The starting design is a nanobody that finds no convincing way to sit on its target, the DNA-binding protein Fis. All structures and changes in binding described here come from computation, with nothing measured in the lab. Residues are numbered sequentially along each chain, not by an antibody scheme.

Target: MFDQSMTSEALTVTTVTAQDQITQKPLRDSVKASLKNYLGQLNGQEVNDLYELVLAEVEQPLLDMIMQHTRGNQTKAANMMGINRGTLRKKLKKYGMN

Starting nanobody: QVQLQESGGGVVGPGGSLRLACAFSGRSFDLVTMAWFRQTPGEERDFVAAISMTGKRTSYGDFVEGRFTITRDNAKNTVNLQMNFLKPEDTADYYCAAERKSISQPPQYYWGQGTQVTVSS

Computed backbone of the complex, before any changes:
């Protein structure tokens, strides 16, 4: 079923060039690699903040780049991110970007 | 740049109470674990209390024996140490500390300047 939520990746999966593969590593693979290394170094230590730590690694650069792109326009930034303005303001405050 | 500033130290009689505060300035207070340590001259710093990034988990040094309570306010970028039933042996410089953990880099540690607590006999 095609609708406006289908990703362009699903529509273009049959035509991948070597150039495209060289230019970027999938973000999810980078997250997994970092986590594999982190978990391997715990040496039996208890971890209880991991969800928030991993979430922050993605949220901070996302907010930084979208706010830069919108030149500080929070309404446009919230629209681009698909979240309401109140949620955006809360996240910006969390990371000291307000 | 991260800076920590303690306040609330002073002189109190045995059995008394004090409330220490630590003001955090810098980015992302919500992403640091906060702690209190104390030190007497000539000795290593002793762990007093720690509180997780969200405030949902706390831990205390054995000598605290339920007398101290650590709290944090992520809206005000502060952490507090409520100290009750103070004893002369609680006399020390009290230091606020922050740990910024990362899944990809070693943790970073920050220390305040300290605030003196004196419990006079």
């Amino acid at each position: 079923m095609f609708d406006q939520s289908m990703t362009s990746e699903a529509l273009t999966v049959t035509t991948v060039t070597a150039q495209d593969q060289i230019t970027q590593k999938p973000l999810r693979d980078s997250v997994k690699a970092s986590l594999k290394n982190y978990l391997g170094q715990l040496n039996g230590q208890e971890v209880n903040d991991l969800y928030e730590l991993v979430l922050a690694e993605v949220e901070q650069p996302l907010l930084d780049m979208i706010m830069q792109h919108t030149r500080g326009n929070q309404t446009k930034a919230a629209n681009m991110m698909g979240i309401n303005r109140g949620t955006l303001r809360k996240k910006l405050k969390k990371y000291g970007m307000n | 740049q991260v800076q920590l500033q303690e306040s609330g130290g002073g002189v109190v009689g045995p059995g008394g109470s004090l409330r220490l505060a630590c003001a955090f300035s810098g980015r992302s207070f919500d992403l640091v674990t906060m702690a209190w340590f104390r030190q007497t001259p000539g000795e290593e710093r002793d762990f007093v209390a720690a509180i997780s990034m969200t405030g949902k988990r706390t831990s205390y040094g054995d000598f605290v024996e339920g007398r101290f309570t650590i709290t944090r306010d992520n809206a005000k970028n502060t952490v507090n140490l409520q100290m009750n039933f103070l004893k002369p042996e609680d006399t020390a410089d009290y230091y606020c500390a922050a740990e910024r953990k990362s899944i990809s880099q070693p943790p970073q540690y920050y220390w305040g300047q300290g605030t003196q607590v004196t419990v006079s006999s």

Candidate R57Y/S102D, assessed against the target, shows essentially no change in predicted affinity. In CDR2, Y57 rests against the target's loop residue N48, while in CDR3, D102 lands near the target's helical E57. Two neighbouring negative charges could offset any benefit from the tyrosine. The starting design remains the parent sequence.

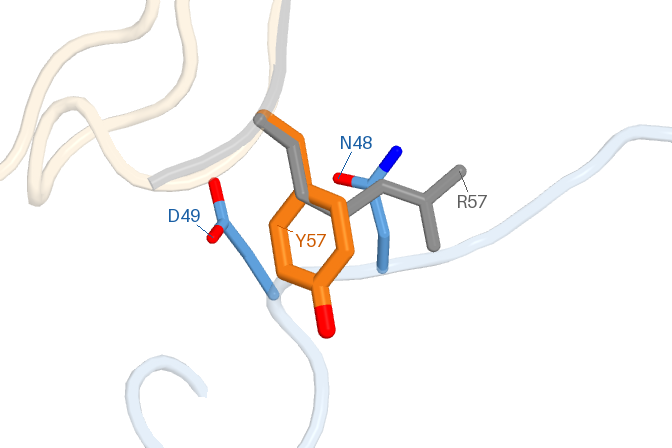
R57Y near target N48 and D49, with the old binder laid onto the new pose; old side chains are gray, new ones orange and target residues blue. The close-ups each come from a single predicted structure, whose polar contacts are dashed; the text follows the consensus of the predictions, so the two can differ.

When S28G/R57H is applied, binding is predicted to strengthen. The nanobody now has a defined pose, with H57 against target N48 and G28, in CDR1, making no lasting contact. Histidine may suit this polar loop better than a long arginine, or glycine may let CDR1 bend more freely, but the effects cannot be separated. This becomes the parent sequence.

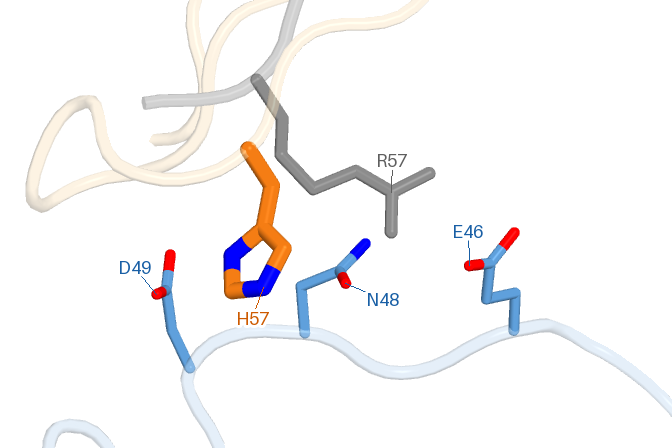
R57H with target E46, N48 and D49.

One would expect the T54Y candidate to bind about as tightly as the parent sequence. Threonine and tyrosine at this CDR2 position both lie against the target's helical E52, so the larger ring finds no new partner. The binder's R100 gains a hydrogen bond to target Q60, without evident benefit, and the change is dropped.

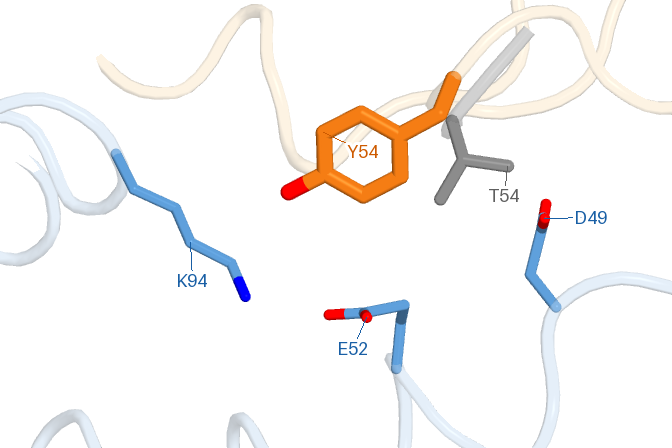
T54Y with target D49, E52 and K94.

The model estimates that L31F/S104R diminishes binding. In the parent sequence, L31 of CDR1 leans on target Y95 and S104 of CDR3 grazes target E57. With both enlarged, the pose becomes uncertain. Either side chain might crowd the interface, and neither is kept.

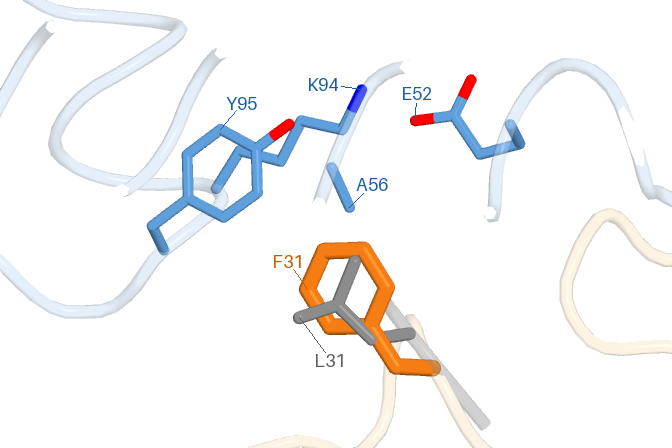
L31F with target E52, A56, K94 and Y95.

Relative to the parent sequence, K101F makes the predicted interaction much weaker. K101, in CDR3, lies against the target's helical L53, and phenylalanine leaves the nanobody without a reliable pose. A rigid ring may not fit where a slender, flexible chain does, or the positive charge may matter. Lysine stays.

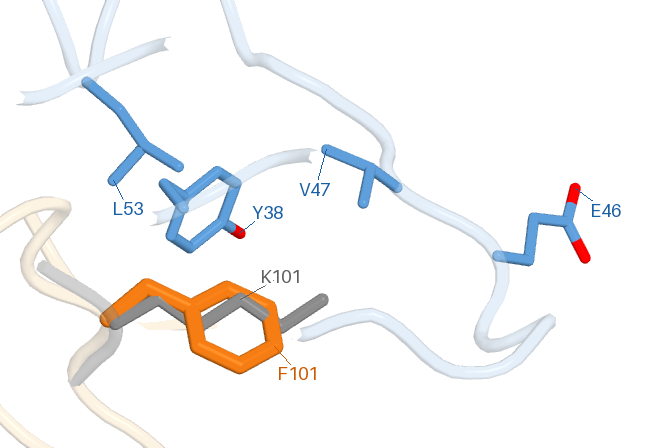
K101F laid onto the earlier design's pose, with target Y38, E46, V47 and L53.

Candidate K101R shows about the same computed affinity as the parent sequence. Arginine preserves the contact with target L53 and adds a hydrogen bond to target Y38. The extra bond brings no clear advantage, so lysine is retained, but the position appears to accept either long, positively charged side chain.

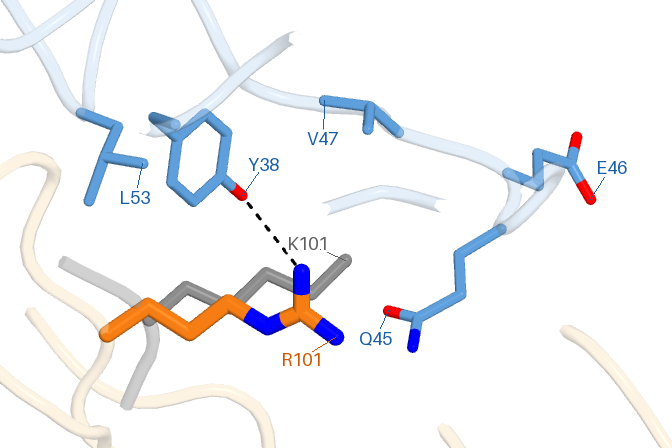
K101R with target Y38, Q45, E46, V47 and L53.

With R27W, the hold on the target should strengthen, according to the model. R27, in CDR1, donates a hydrogen bond to the backbone of target G96. Tryptophan instead lies across target Y95 and G96, and the pose shifts. Its broad ring probably covers this end of the helix better than arginine can. W27 joins the parent sequence.

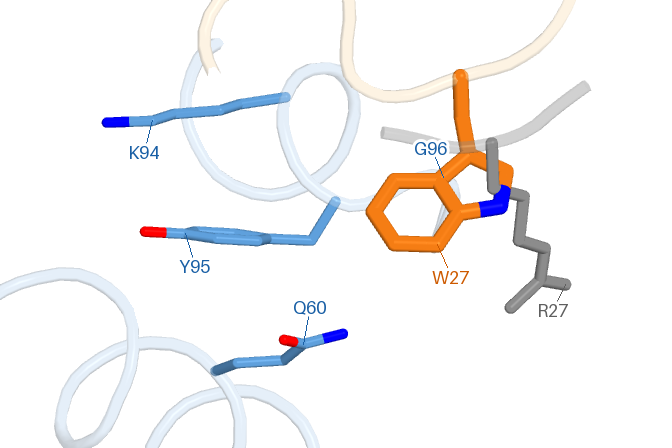
R27W with target Q60, K94, Y95 and G96.

The S102F candidate is expected to bind more tightly than the parent sequence. Serine's hydrogen bond to target E57 gives way to a ring resting against that residue, plausibly along its nonpolar stem. In CDR2, S52 and T54 also gain hydrogen bonds to target D49, so part of the benefit may come from better seating of that loop. F102 is carried forward.

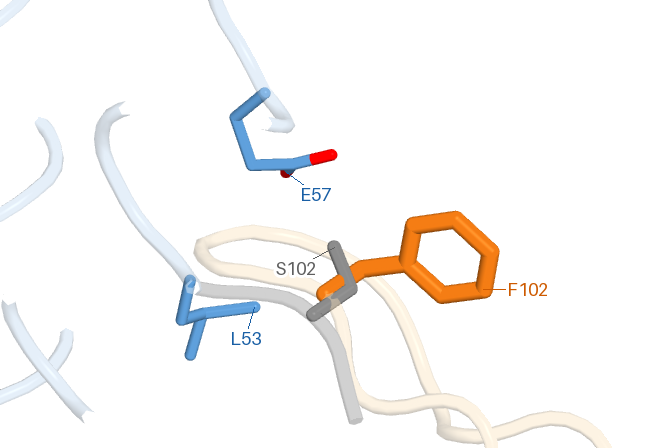
S102F with target L53 and E57.

By the model's estimate, D30I/F102N sharply reduces binding. Position 30 in CDR1 still touches target K94, though isoleucine has no charge to complement it. N102 only brushes target Y38 and E57, and two backbone hydrogen bonds disappear, from binder T54 to target D49 and from binder I103 to target E57. Losing the ring is a plausible cause, but D30I may contribute. Both are discarded.

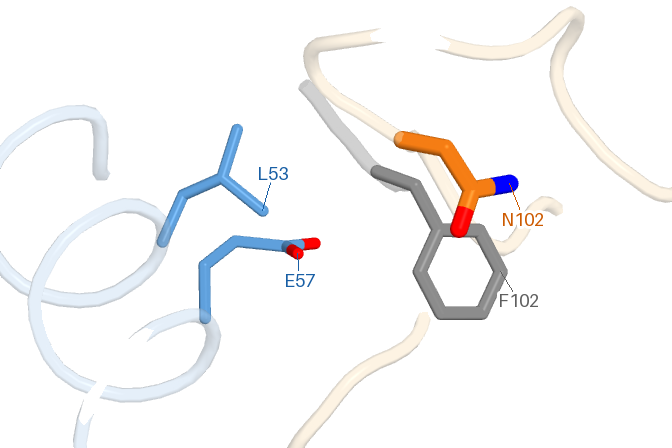
F102N with target L53 and E57.

Compared with the parent sequence, D30E/S104G makes the modelled interaction stronger. Both positions actually touch less: E30 only skims target K94, and G104 gives up serine's faint contacts with target S34 and E57. However, the pose shifts and the binder's I103 gains contact with target V54. Glycine may give its neighbour room to settle, although neither change is tested alone. Both enter the parent sequence.

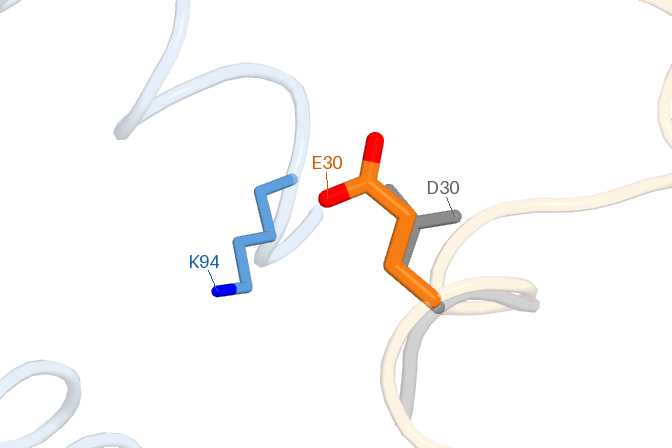
D30E with target K94.

Candidate W27R shows a large loss in predicted affinity. The restored arginine touches target G96 and bonds to its backbone again, but contact with target Y95 is lost. The pose shifts, and closer contact between binder E30 and target K94 does not compensate. This reversal supports the value of a ring against the target's tyrosine, and W27 stays.

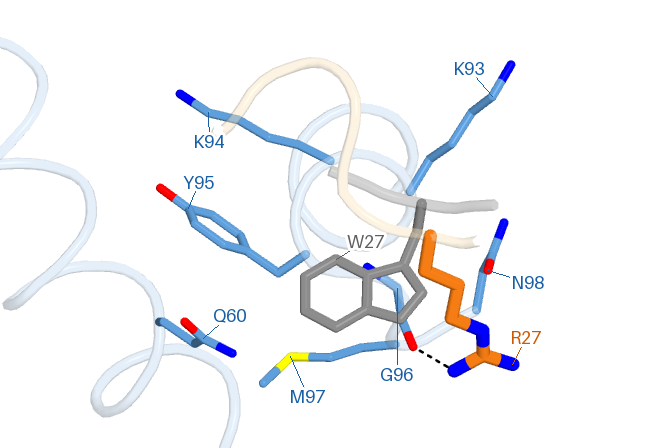
W27R with target Q60 and K93 through N98.

When S52N/F102I is applied, binding is expected to weaken. N52 keeps serine's hydrogen bond to target D49 and adds one to the backbone of target N48, but the pose moves and binder T54 loses its hold on target D49. Meanwhile, I102 scarcely reaches target E57. Either a disturbed CDR2 network or the missing ring could be responsible, and the parent sequence stands.

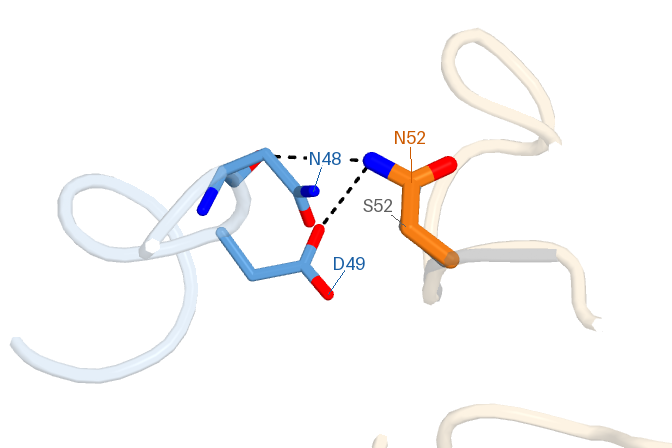
S52N with target N48 and D49.

One would expect R100E/I103M to bind far more weakly than the parent sequence. E100 loses arginine's hydrogen bond to target Q60 and brings negative charge toward an acidic helix. M103 retains most of isoleucine's contacts but trades target Y38 for L35. As the pose shifts, binder K101 and F102 lose their contacts with target L53 and E57, and binder T54 loses its backbone bond to target D49. The pair seems to unsettle both loops and is set aside.

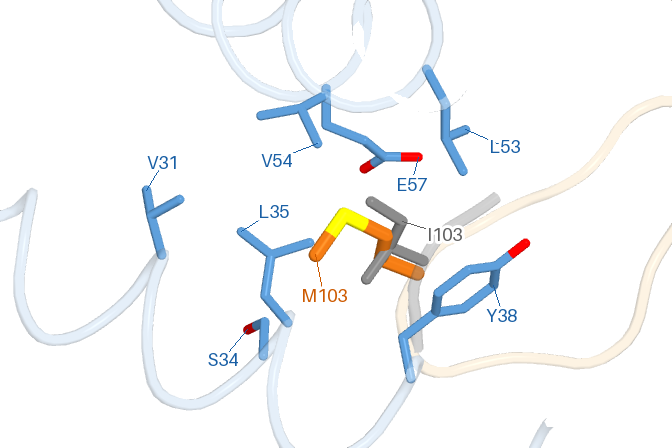
I103M with target V31, S34, L35, Y38, L53, V54 and E57.

The model estimates that G28Q/K101L lowers binding. Q28 lacks even glycine's light touch on target K94. L101 still meets target L53, as binder M53 now does too, but binder H57 loses a hydrogen bond to target N48. Leucine's missing charge would fit the earlier results at position 101, though losing glycine's flexibility could also matter. Neither change is adopted.

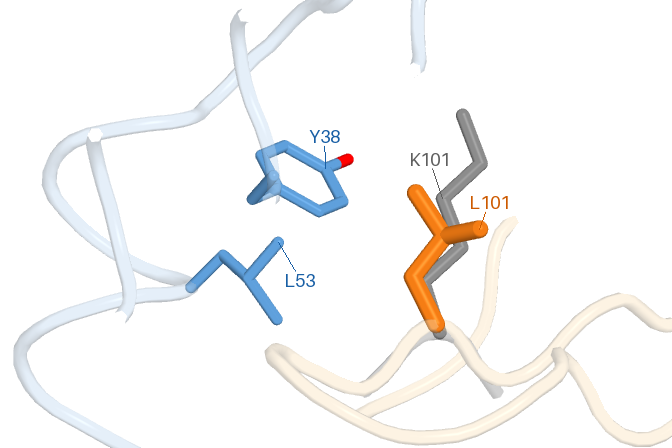
K101L with target Y38 and L53.

Relative to the parent sequence, W27R/R100K makes the computed interaction far weaker. R27 again holds target G96 without Y95, and K100, despite its positive charge, fails to keep the hydrogen bond to target Q60. Because W27R alone already brings a large predicted loss, the cost of lysine is unclear. The pair is not kept.

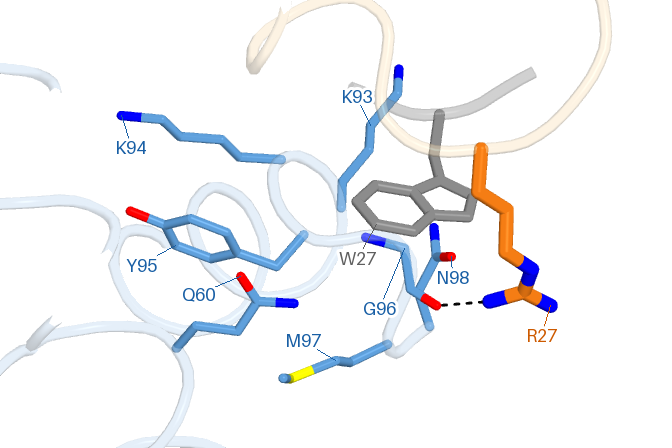
W27R with target Q60 and K93 through N98.

Candidate W27Y/I103T shows a steep drop in predicted affinity. Y27 still lies against target Y95 and G96. T103 keeps the backbone bond to target E57 and adds another hydrogen bond there, but in the shifted pose it loses close contact with target S34, Y38 and V54. That lost nonpolar coverage is the likelier cause, although the smaller ring at 27 may share the cost. The parent sequence is unchanged.

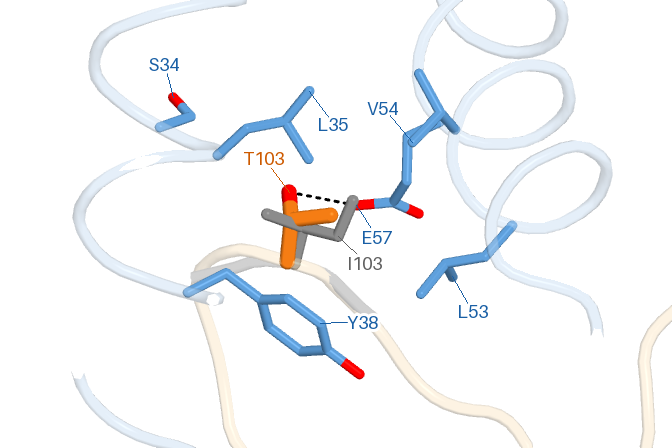
I103T with target S34, L35, Y38, L53, V54 and E57.

The best design overall carries R27W/S28G/D30E/R57H/S102F/S104G. It has a confidently modelled interface and is predicted to bind far better than the start.

Final sequence: QVQLQESGGGVVGPGGSLRLACAFSGWGFELVTMAWFRQTPGEERDFVAAISMTGKHTSYGDFVEGRFTITRDNAKNTVNLQMNFLKPEDTADYYCAAERKFIGQPPQYYWGQGTQVTVSS

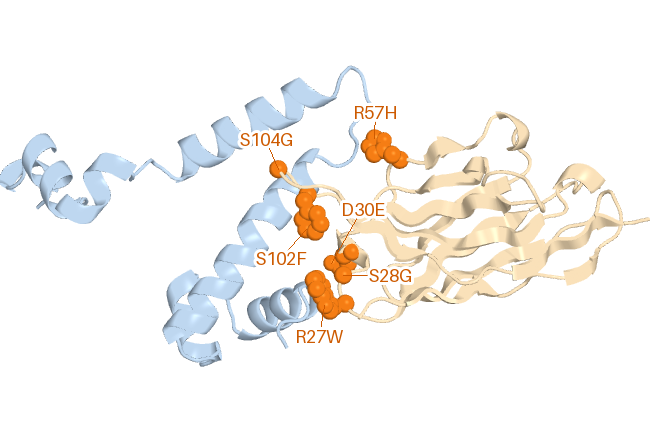
The final complex, with the target pale blue, the binder pale orange and side chains that differ from the start shown as orange spheres.

The predictions favor a binder that engages Fis with all three loops. In CDR1, they favor tryptophan at 27 over target Y95 and G96, with L31 also against that tyrosine. In CDR2, the small hydroxyl side chains of S52 and T54 hydrogen-bond to target D49, M53 and T54 lie against target D49 and E52, and H57 bonds to target N48. In CDR3, they favor arginine at 100 for target Q60, a long positive side chain at 101 along target L53, and phenylalanine at 102 against target E57. The nonpolar I103 spans target S34, Y38, L53, V54 and E57. Glycines at 28 and 104 and glutamate at 30 belong to the favored design, though their individual worth is untested.

The clearest things to avoid are arginine at 27 and phenylalanine at 101. Paired changes also argue, less firmly, against acidic residues at 100 or 102, replacing F102 or I103, and extra bulk at 31 or 104. On this surface, an added hydrogen bond alone does little for predicted binding, while the clearest gains come from well-placed aromatic rings.